# Designing a minibinder against a Marinobacter HPt domain

The target is an HPt domain-containing protein from Marinobacter.

Target sequence: MNDKPHLDEEALAELKDVMEEEFDVLIQTYLADSRSRIESLEQALSENNPDIFAKTAHSFKGSSINIGAPRLGQVCFEAEKLGKAGALEQAPAVLEQIYTEFREVQQRLENFG

Starting binder: SELRRFLRRIFNILRGPDGTTELLVRFLWRFFQRQQPEGTYEDFLDILAEIFDDEDDRAFLAFARSQ

A model of the two together, with the target as the first chain:
Amino acid sequence: MNDKPHLDEEALAELKDVMEEEFDVLIQTYLADSRSRIESLEQALSENNPDIFAKTAHSFKGSSINIGAPRLGQVCFEAEKLGKAGALEQAPAVLEQIYTEFREVQQRLENFG
Amino acid sequence: SELRRFLRRIFNILRGPDGTTELLVRFLWRFFQRQQPEGTYEDFLDILAEIFDDEDDRAFLAFARSQ
Repeated sequence: MNDKPHLDEEALAELKDVMEEEFDVLIQTYLADSRSRIESLEQALSENNPDIFAKTAHSFKGSSINIGAPRLGQVCFEAEKLGKAGALEQAPAVLEQIYTEFREVQQRLENFG
Repeated sequence: SELRRFLRRIFNILRGPDGTTELLVRFLWRFFQRQQPEGTYEDFLDILAEIFDDEDDRAFLAFARSQ
């Protein structure tokens, strides 16, 4: 079913080597941006705004894949699909999955290295 | 190729709705400088323009050019 790891640790290690002393700032920026995106998803849902929901999920998917969080990226992709389809009645469940996976990613990123 | 791959990756991590454009340009530029110590900011802008040719990237490129 979901065979993606929470973190792609090889990709993350590669990024750490490339970023050197800025790696920690990159991680904290990703986490702060991600919290803002979760708030934006909540607001888009409460306002019944599928376009903003899809666009926010799309950007969250991209940042998560690239930081090395493929499972979170996949859940964000499911959220994006719901927004594009205008099917926000299903969005609370996928948003809960995003919360759960983001907490896991945050914990693992903070303990990485 | 590796330079461009990591520029894209860093861009996609840091591009966000909350005004991260200045931080984004700074991080990409510092990464570029490490990989291309003799490269100029104009060389950096040329590479950004190659990589980020999407309509959605225009505001980012305009900001980078203003720096």

All structures and binding effects here are computed predictions, not experimental findings.

## The second helix and its neighbors

Step 1 is F27L+R34K. Binder F27 rests on target M19, E22 and V25, while R34 pairs with target E20 and E21. Predicted affinity improves, making this the reference. L27 keeps E22 and V25, and K34 keeps the E21 salt bridge while hydrogen-bonding to the M19 backbone. The smaller side chains may fit more comfortably, though binder P17 and D18 lose their contacts.

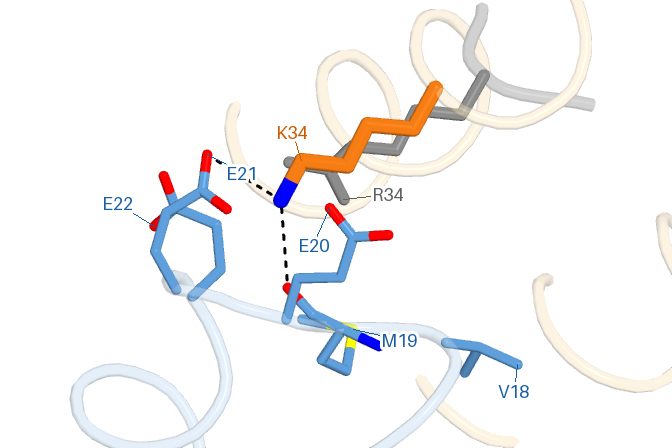
R34K beside target M19, E20 and E21, with the old side chain gray, the new one orange and target residues blue. Only one of the repeated predictions is pictured each time, with dashes for its possible hydrogen bonds; the description keeps to bonds found in a majority of the models.

Step 2 tries L14E+R15L+L27I. Binder L14 lies against target L26 and T29, R15's backbone bonds to target R37, and L27 touches target E22 and V25. The variant is predicted to bind far worse, with no reliable pose. Burying a carboxylate against target L26 is one plausible cause.

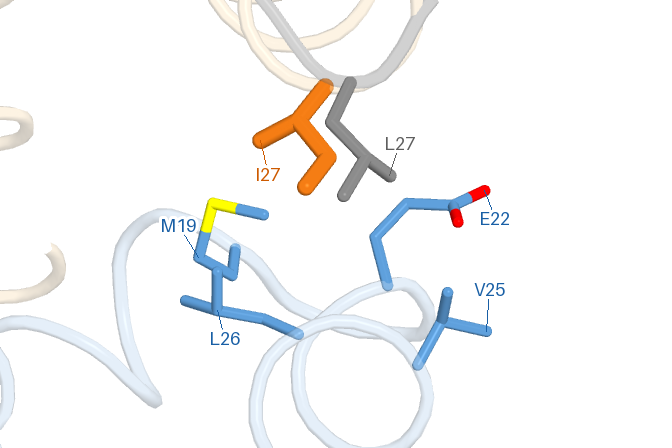
L27I, laid onto the reference pose, near target M19, E22, V25 and L26.

Step 3 combines R9T+I10W+G16F+K34R. Binder R9 lies along target A11, L15 and N66, bonding to the A11 and N66 backbones. I10 touches target M19, G16 grazes R37, and K34 holds M19 and E21. Modelled affinity weakens sharply, and the binder cannot be placed with confidence. The starting design accommodated R34, so suspicion falls on the shortened position 9 or the bulky new rings.

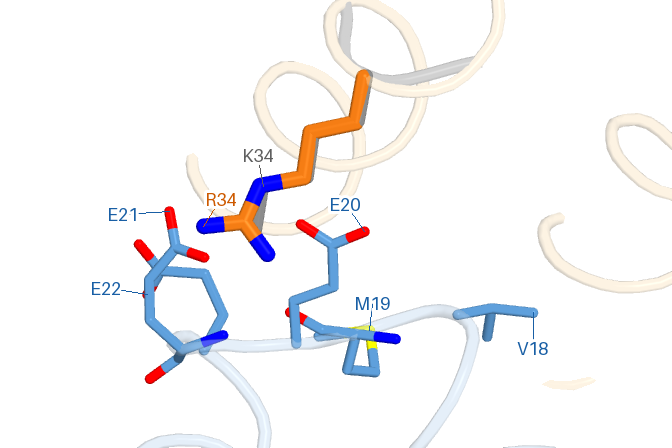
K34R, laid onto the reference pose, near target residues V18 through E22.

## The first helix and the loop after it

Step 4 makes R5E+I13A. Binder R5 forms a salt bridge with target E14, and I13 nestles among target L26, Y30, N66 and I67. The predicted association deteriorates badly. Binder E5 finds no lasting partner, and A13 reaches only N66 and I67. Both a lost charge pair and an underfilled hydrophobic patch could contribute.

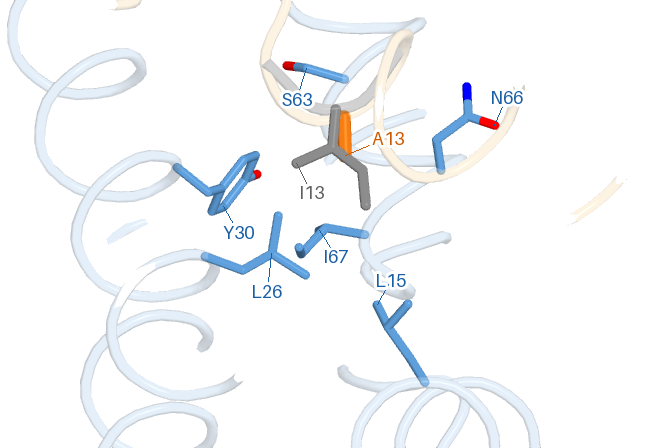
I13A among target L15, L26, Y30, N66 and I67.

Step 5 is R9G+T20E+R30N. Binder R9 spans target A11, L15 and N66, T20 brushes target T29 and D33, and R30 pairs with target E22. The binder is expected to bind much less tightly. G9 only skims N66, binder E20 has no stable contact, and N30 offers E22 just a hydrogen bond. Removing arginines and adding an acid probably suits this acidic surface poorly, and glycine may loosen the helix.

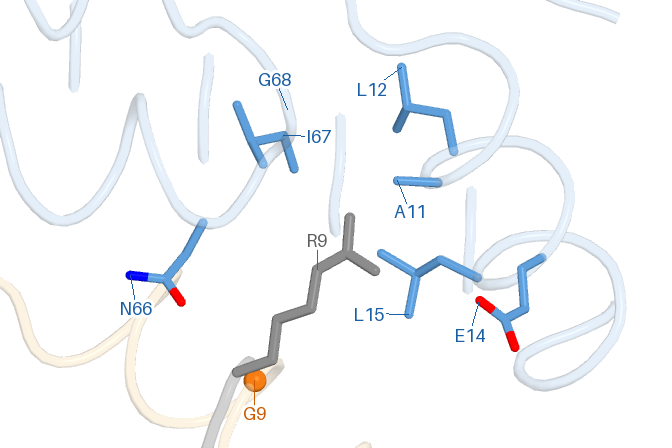
R9G facing target A11, E14, L15 and N66.

Step 6 brings F6L+D18N+R26Y+D53T. Binder F6 covers target E14, L15 and V18, while the other three lack steady contacts. Predicted affinity rises, and the reference takes all four mutations. Binder N18 now hydrogen-bonds to target A32, D33 and S36, L6 touches only E14, Y26 grazes E22, and T53 makes no contact. A neutral amide may approach target D33 more easily than aspartate can, though its effect is not isolated.

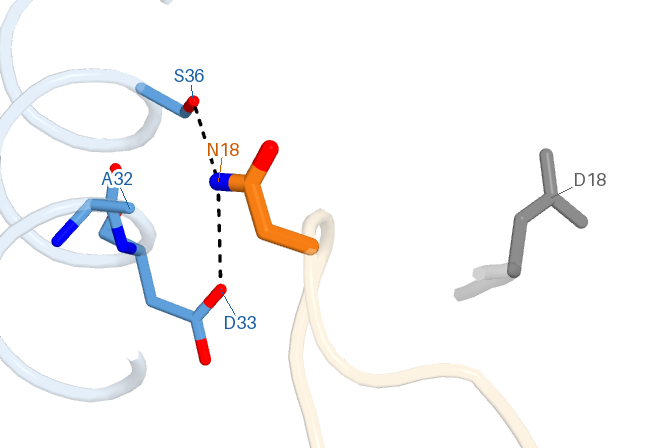
D18N beside target A32, D33 and S36, with the old binder laid onto the new pose.

Step 7 tests I13M+Y26N. Binder I13 sits against target L15, L26, N66 and I67, and Y26 lightly touches target E22. This variant binds far worse in the prediction. M13 keeps the same neighbors and N26 engages nothing, while binder N12 loses target N66 and R30 loses target E21. These shifts hardly explain so large a drop, though isoleucine's branched shape may matter.

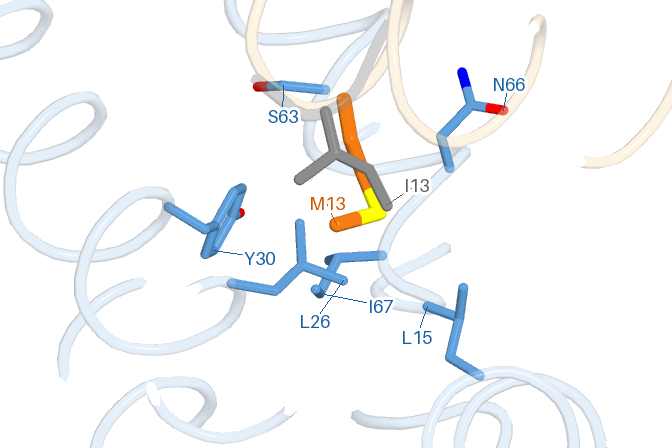
I13M surrounded by target L15, L26, Y30, N66 and I67.

Step 8 is R9Y+I13D+K34I. Binder R9 has its backbone bonds plus a salt bridge to target E14, I13 fills the patch by target L26 and I67, and K34 meets target E20 and E22. Computed affinity falls steeply, and no dependable pose emerges. Putting a charge among hydrocarbons while removing positive charges beside glutamates is likely costly.

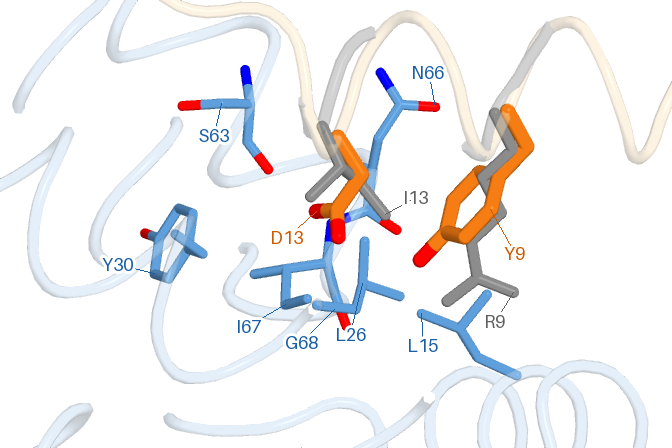
R9Y and I13D, laid onto the reference pose, near target L15, L26, N66 and I67.

## The charged flanks

Step 9 tries R9M+R15T+K34D. Binder R9 ties together target A11, E14, L15 and N66, R15 bonds to target R37, and K34 pairs with target E22. The modelled association becomes much weaker. T15 preserves the R37 bond, which uses the binder's backbone. M9 merely leans on N66, lacking arginine's hydrogen-bond donors, and D34 sits near target E20, where repulsion is likely.

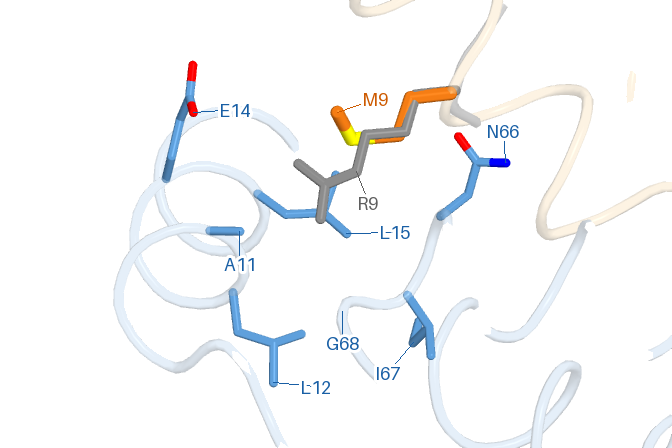
R9M near target A11, E14, L15 and N66.

Step 10 makes R9E+R15D+R30Q+F31H. Binder R9 and R15 hold the partners just described, R30 bridges target E21 and E22, and F31 covers target V18 and M19. Far looser binding is expected. E9 retains only packing against N66, Q30 disengages, H31 touches just M19, and D15 keeps the backbone bond. The strong shift toward negative charge probably works against this glutamate-rich face.

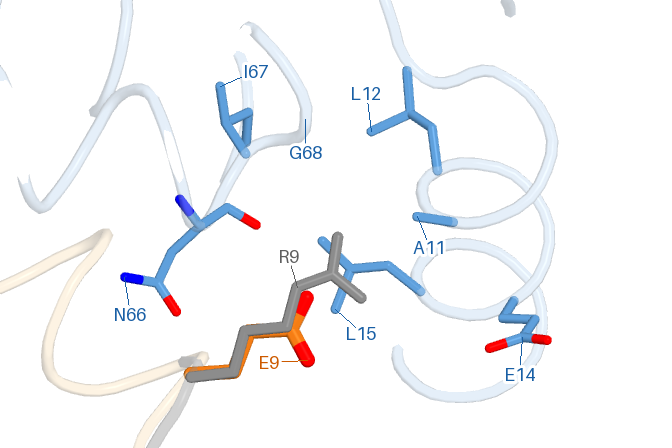
R9E near target A11, E14, L15 and N66.

Step 11 pairs G19N+F31Q. Binder G19 skims target T29 and D33, and F31 lies on target V18 and M19. Predicted affinity is about unchanged, so the reference stays. N19 remains marginal and Q31 keeps M19, while binder R5 and R9 lose their salt bridges to target E14. Binder L6 picks up V18, perhaps compensating for the missing ring.

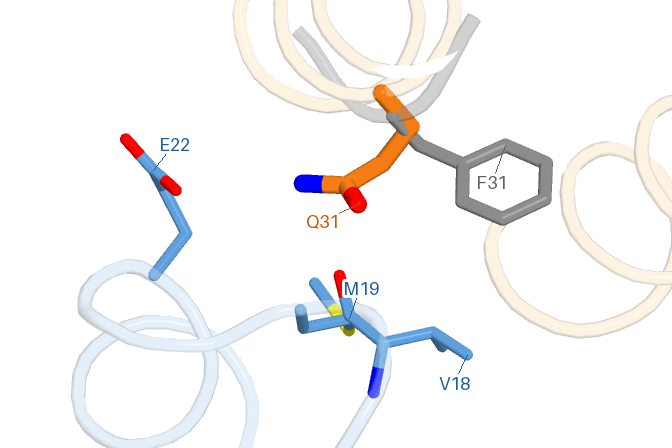
F31Q beside target V18, M19 and E22.

## The rim and the core

Step 12 is G19A+T21F+E55P. Binder G19 grazes target T29 and D33, and neither T21 nor E55 has a steady partner. The variant is predicted to bind about as well and is not kept. Binder Y26 gains a hydrogen bond to target E22, but the mutated residues engage no more than before, which may explain the flat result.

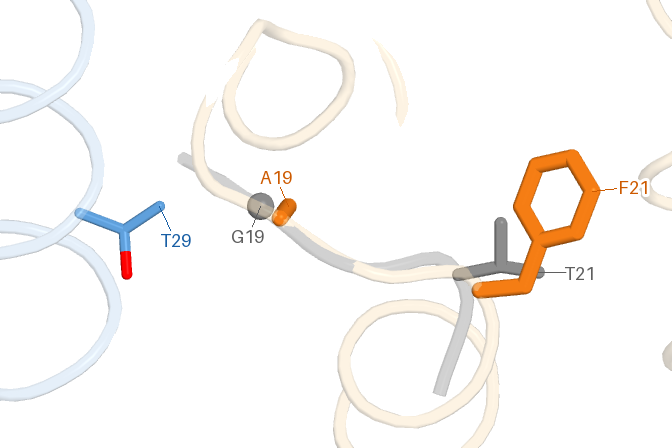
G19A and T21F with target T29.

Step 13 combines R9H+I10N+L14M+R30K. Binder R9 grips the region around target A11 and N66, I10 touches target M19, L14 meets target L26 and T29, and R30 pairs with target E21 and E22. Modelled affinity drops heavily, leaving no trustworthy pose. Histidine lacks arginine's reach and asparagine is a poor partner for methionine, but either explanation is tentative.

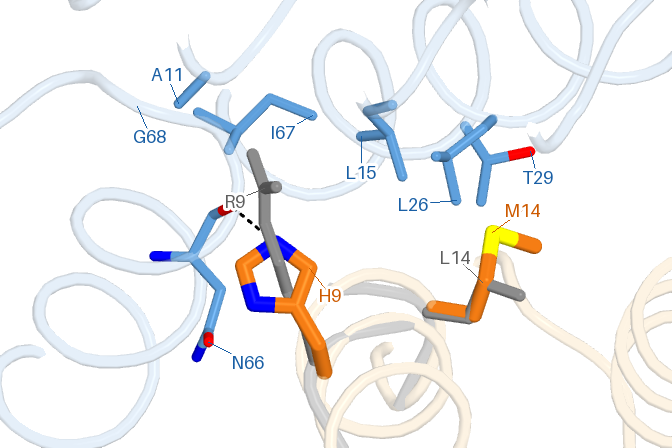
R9H and L14M with target A11, L15, L26, T29 and N66.

## The two ends of the binder

Step 14 tries E2R+T20N+E55P, at binder positions with no lasting target contact. The predicted association improves, and this becomes the reference. R2 forms a salt bridge with target E14, while N20 and P55 stay unengaged. Charge reversal beside that glutamate is the likeliest explanation, since E55P also appeared in step 12 without a net gain.

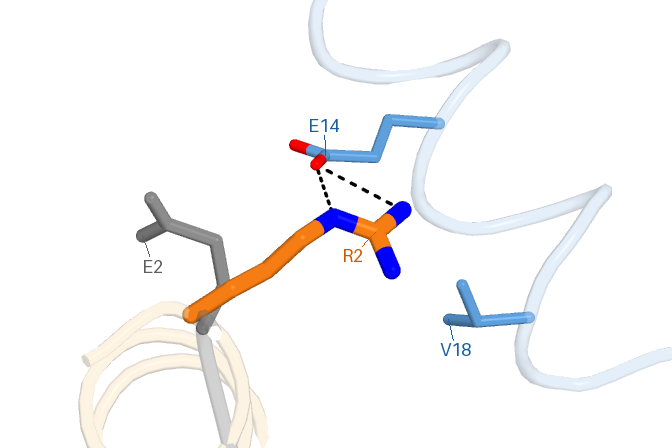
E2R near target E14 and V18.

Step 15 is R5A+R9N. Both binder arginines pair with target E14, and R9 also bonds to the backbones of target A11, N66 and I67. The binder is expected to hold much less tightly. A5 loses contact, and N9 bonds only to N66. Asparagine seems too short to link the two target segments, and the lost charges may add to the cost.

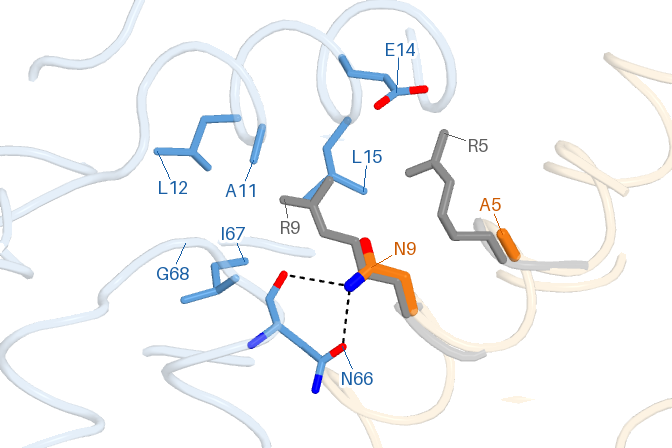
R5A and R9N facing target A11, E14, L15 and N66.

Step 16 makes E42Q+F52L+D54E, in the binder's third helix and following loop, with no steady target contacts. Predicted affinity improves, and the mutations are kept. The new residues do not engage the target either, so contacts cannot explain the gain. Overall charge or the binder's own fold may be involved.

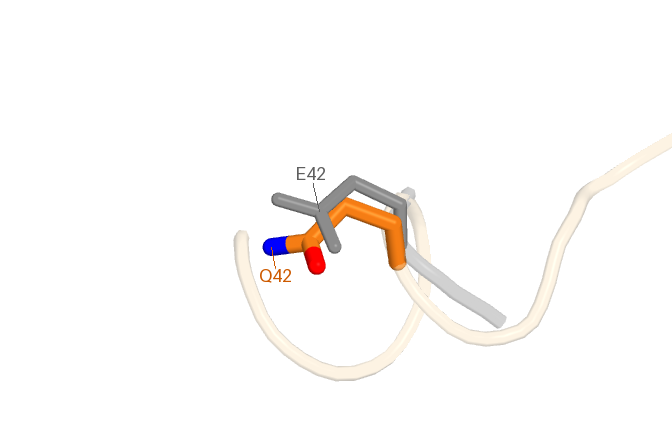
E42Q, with no target residue close enough to draw.

## The whole interface

The best design carries the mutations from steps 1, 6, 14 and 16. It is predicted to bind far better than the start, with a confidently modelled interface.

Final binder: SRLRRLLRRIFNILRGPNGNTELLVYLLWRFFQKQQPEGTYQDFLDILAEILTEPDDRAFLAFARSQ

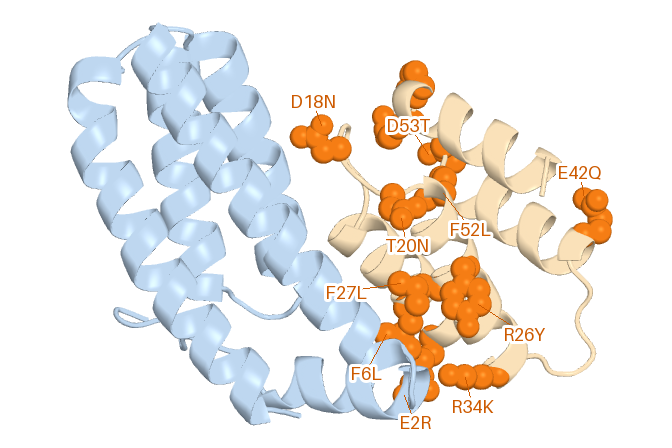
The final complex, with the target pale blue, the binder pale orange and side chains that differ from the start as orange spheres.

The predictions favor a hydrophobic center with positively charged flanks. Binder I10, I13, L14, L23 and L27 cover the surface around target L15, M19, V25, L26, Y30 and I67. Isoleucine looks best at position 13, where variants with alanine, methionine or aspartate all fare much worse.

On one flank, they favor arginine at binder position 9, long enough to lie across target L15 and bond to the backbones of A11, N66 and I67. Every variant replacing it suffers a large predicted loss, although each carries other mutations too. Binder R2 and R5 complement target E14, and on the opposite flank R30 and K34 complement target E21 and E22.

Binder positions 19, 21 and 31 appear more forgiving. The predictions argue against shortening R9, putting polar or charged groups in the hydrophobic center, or placing acids opposite the target's glutamates.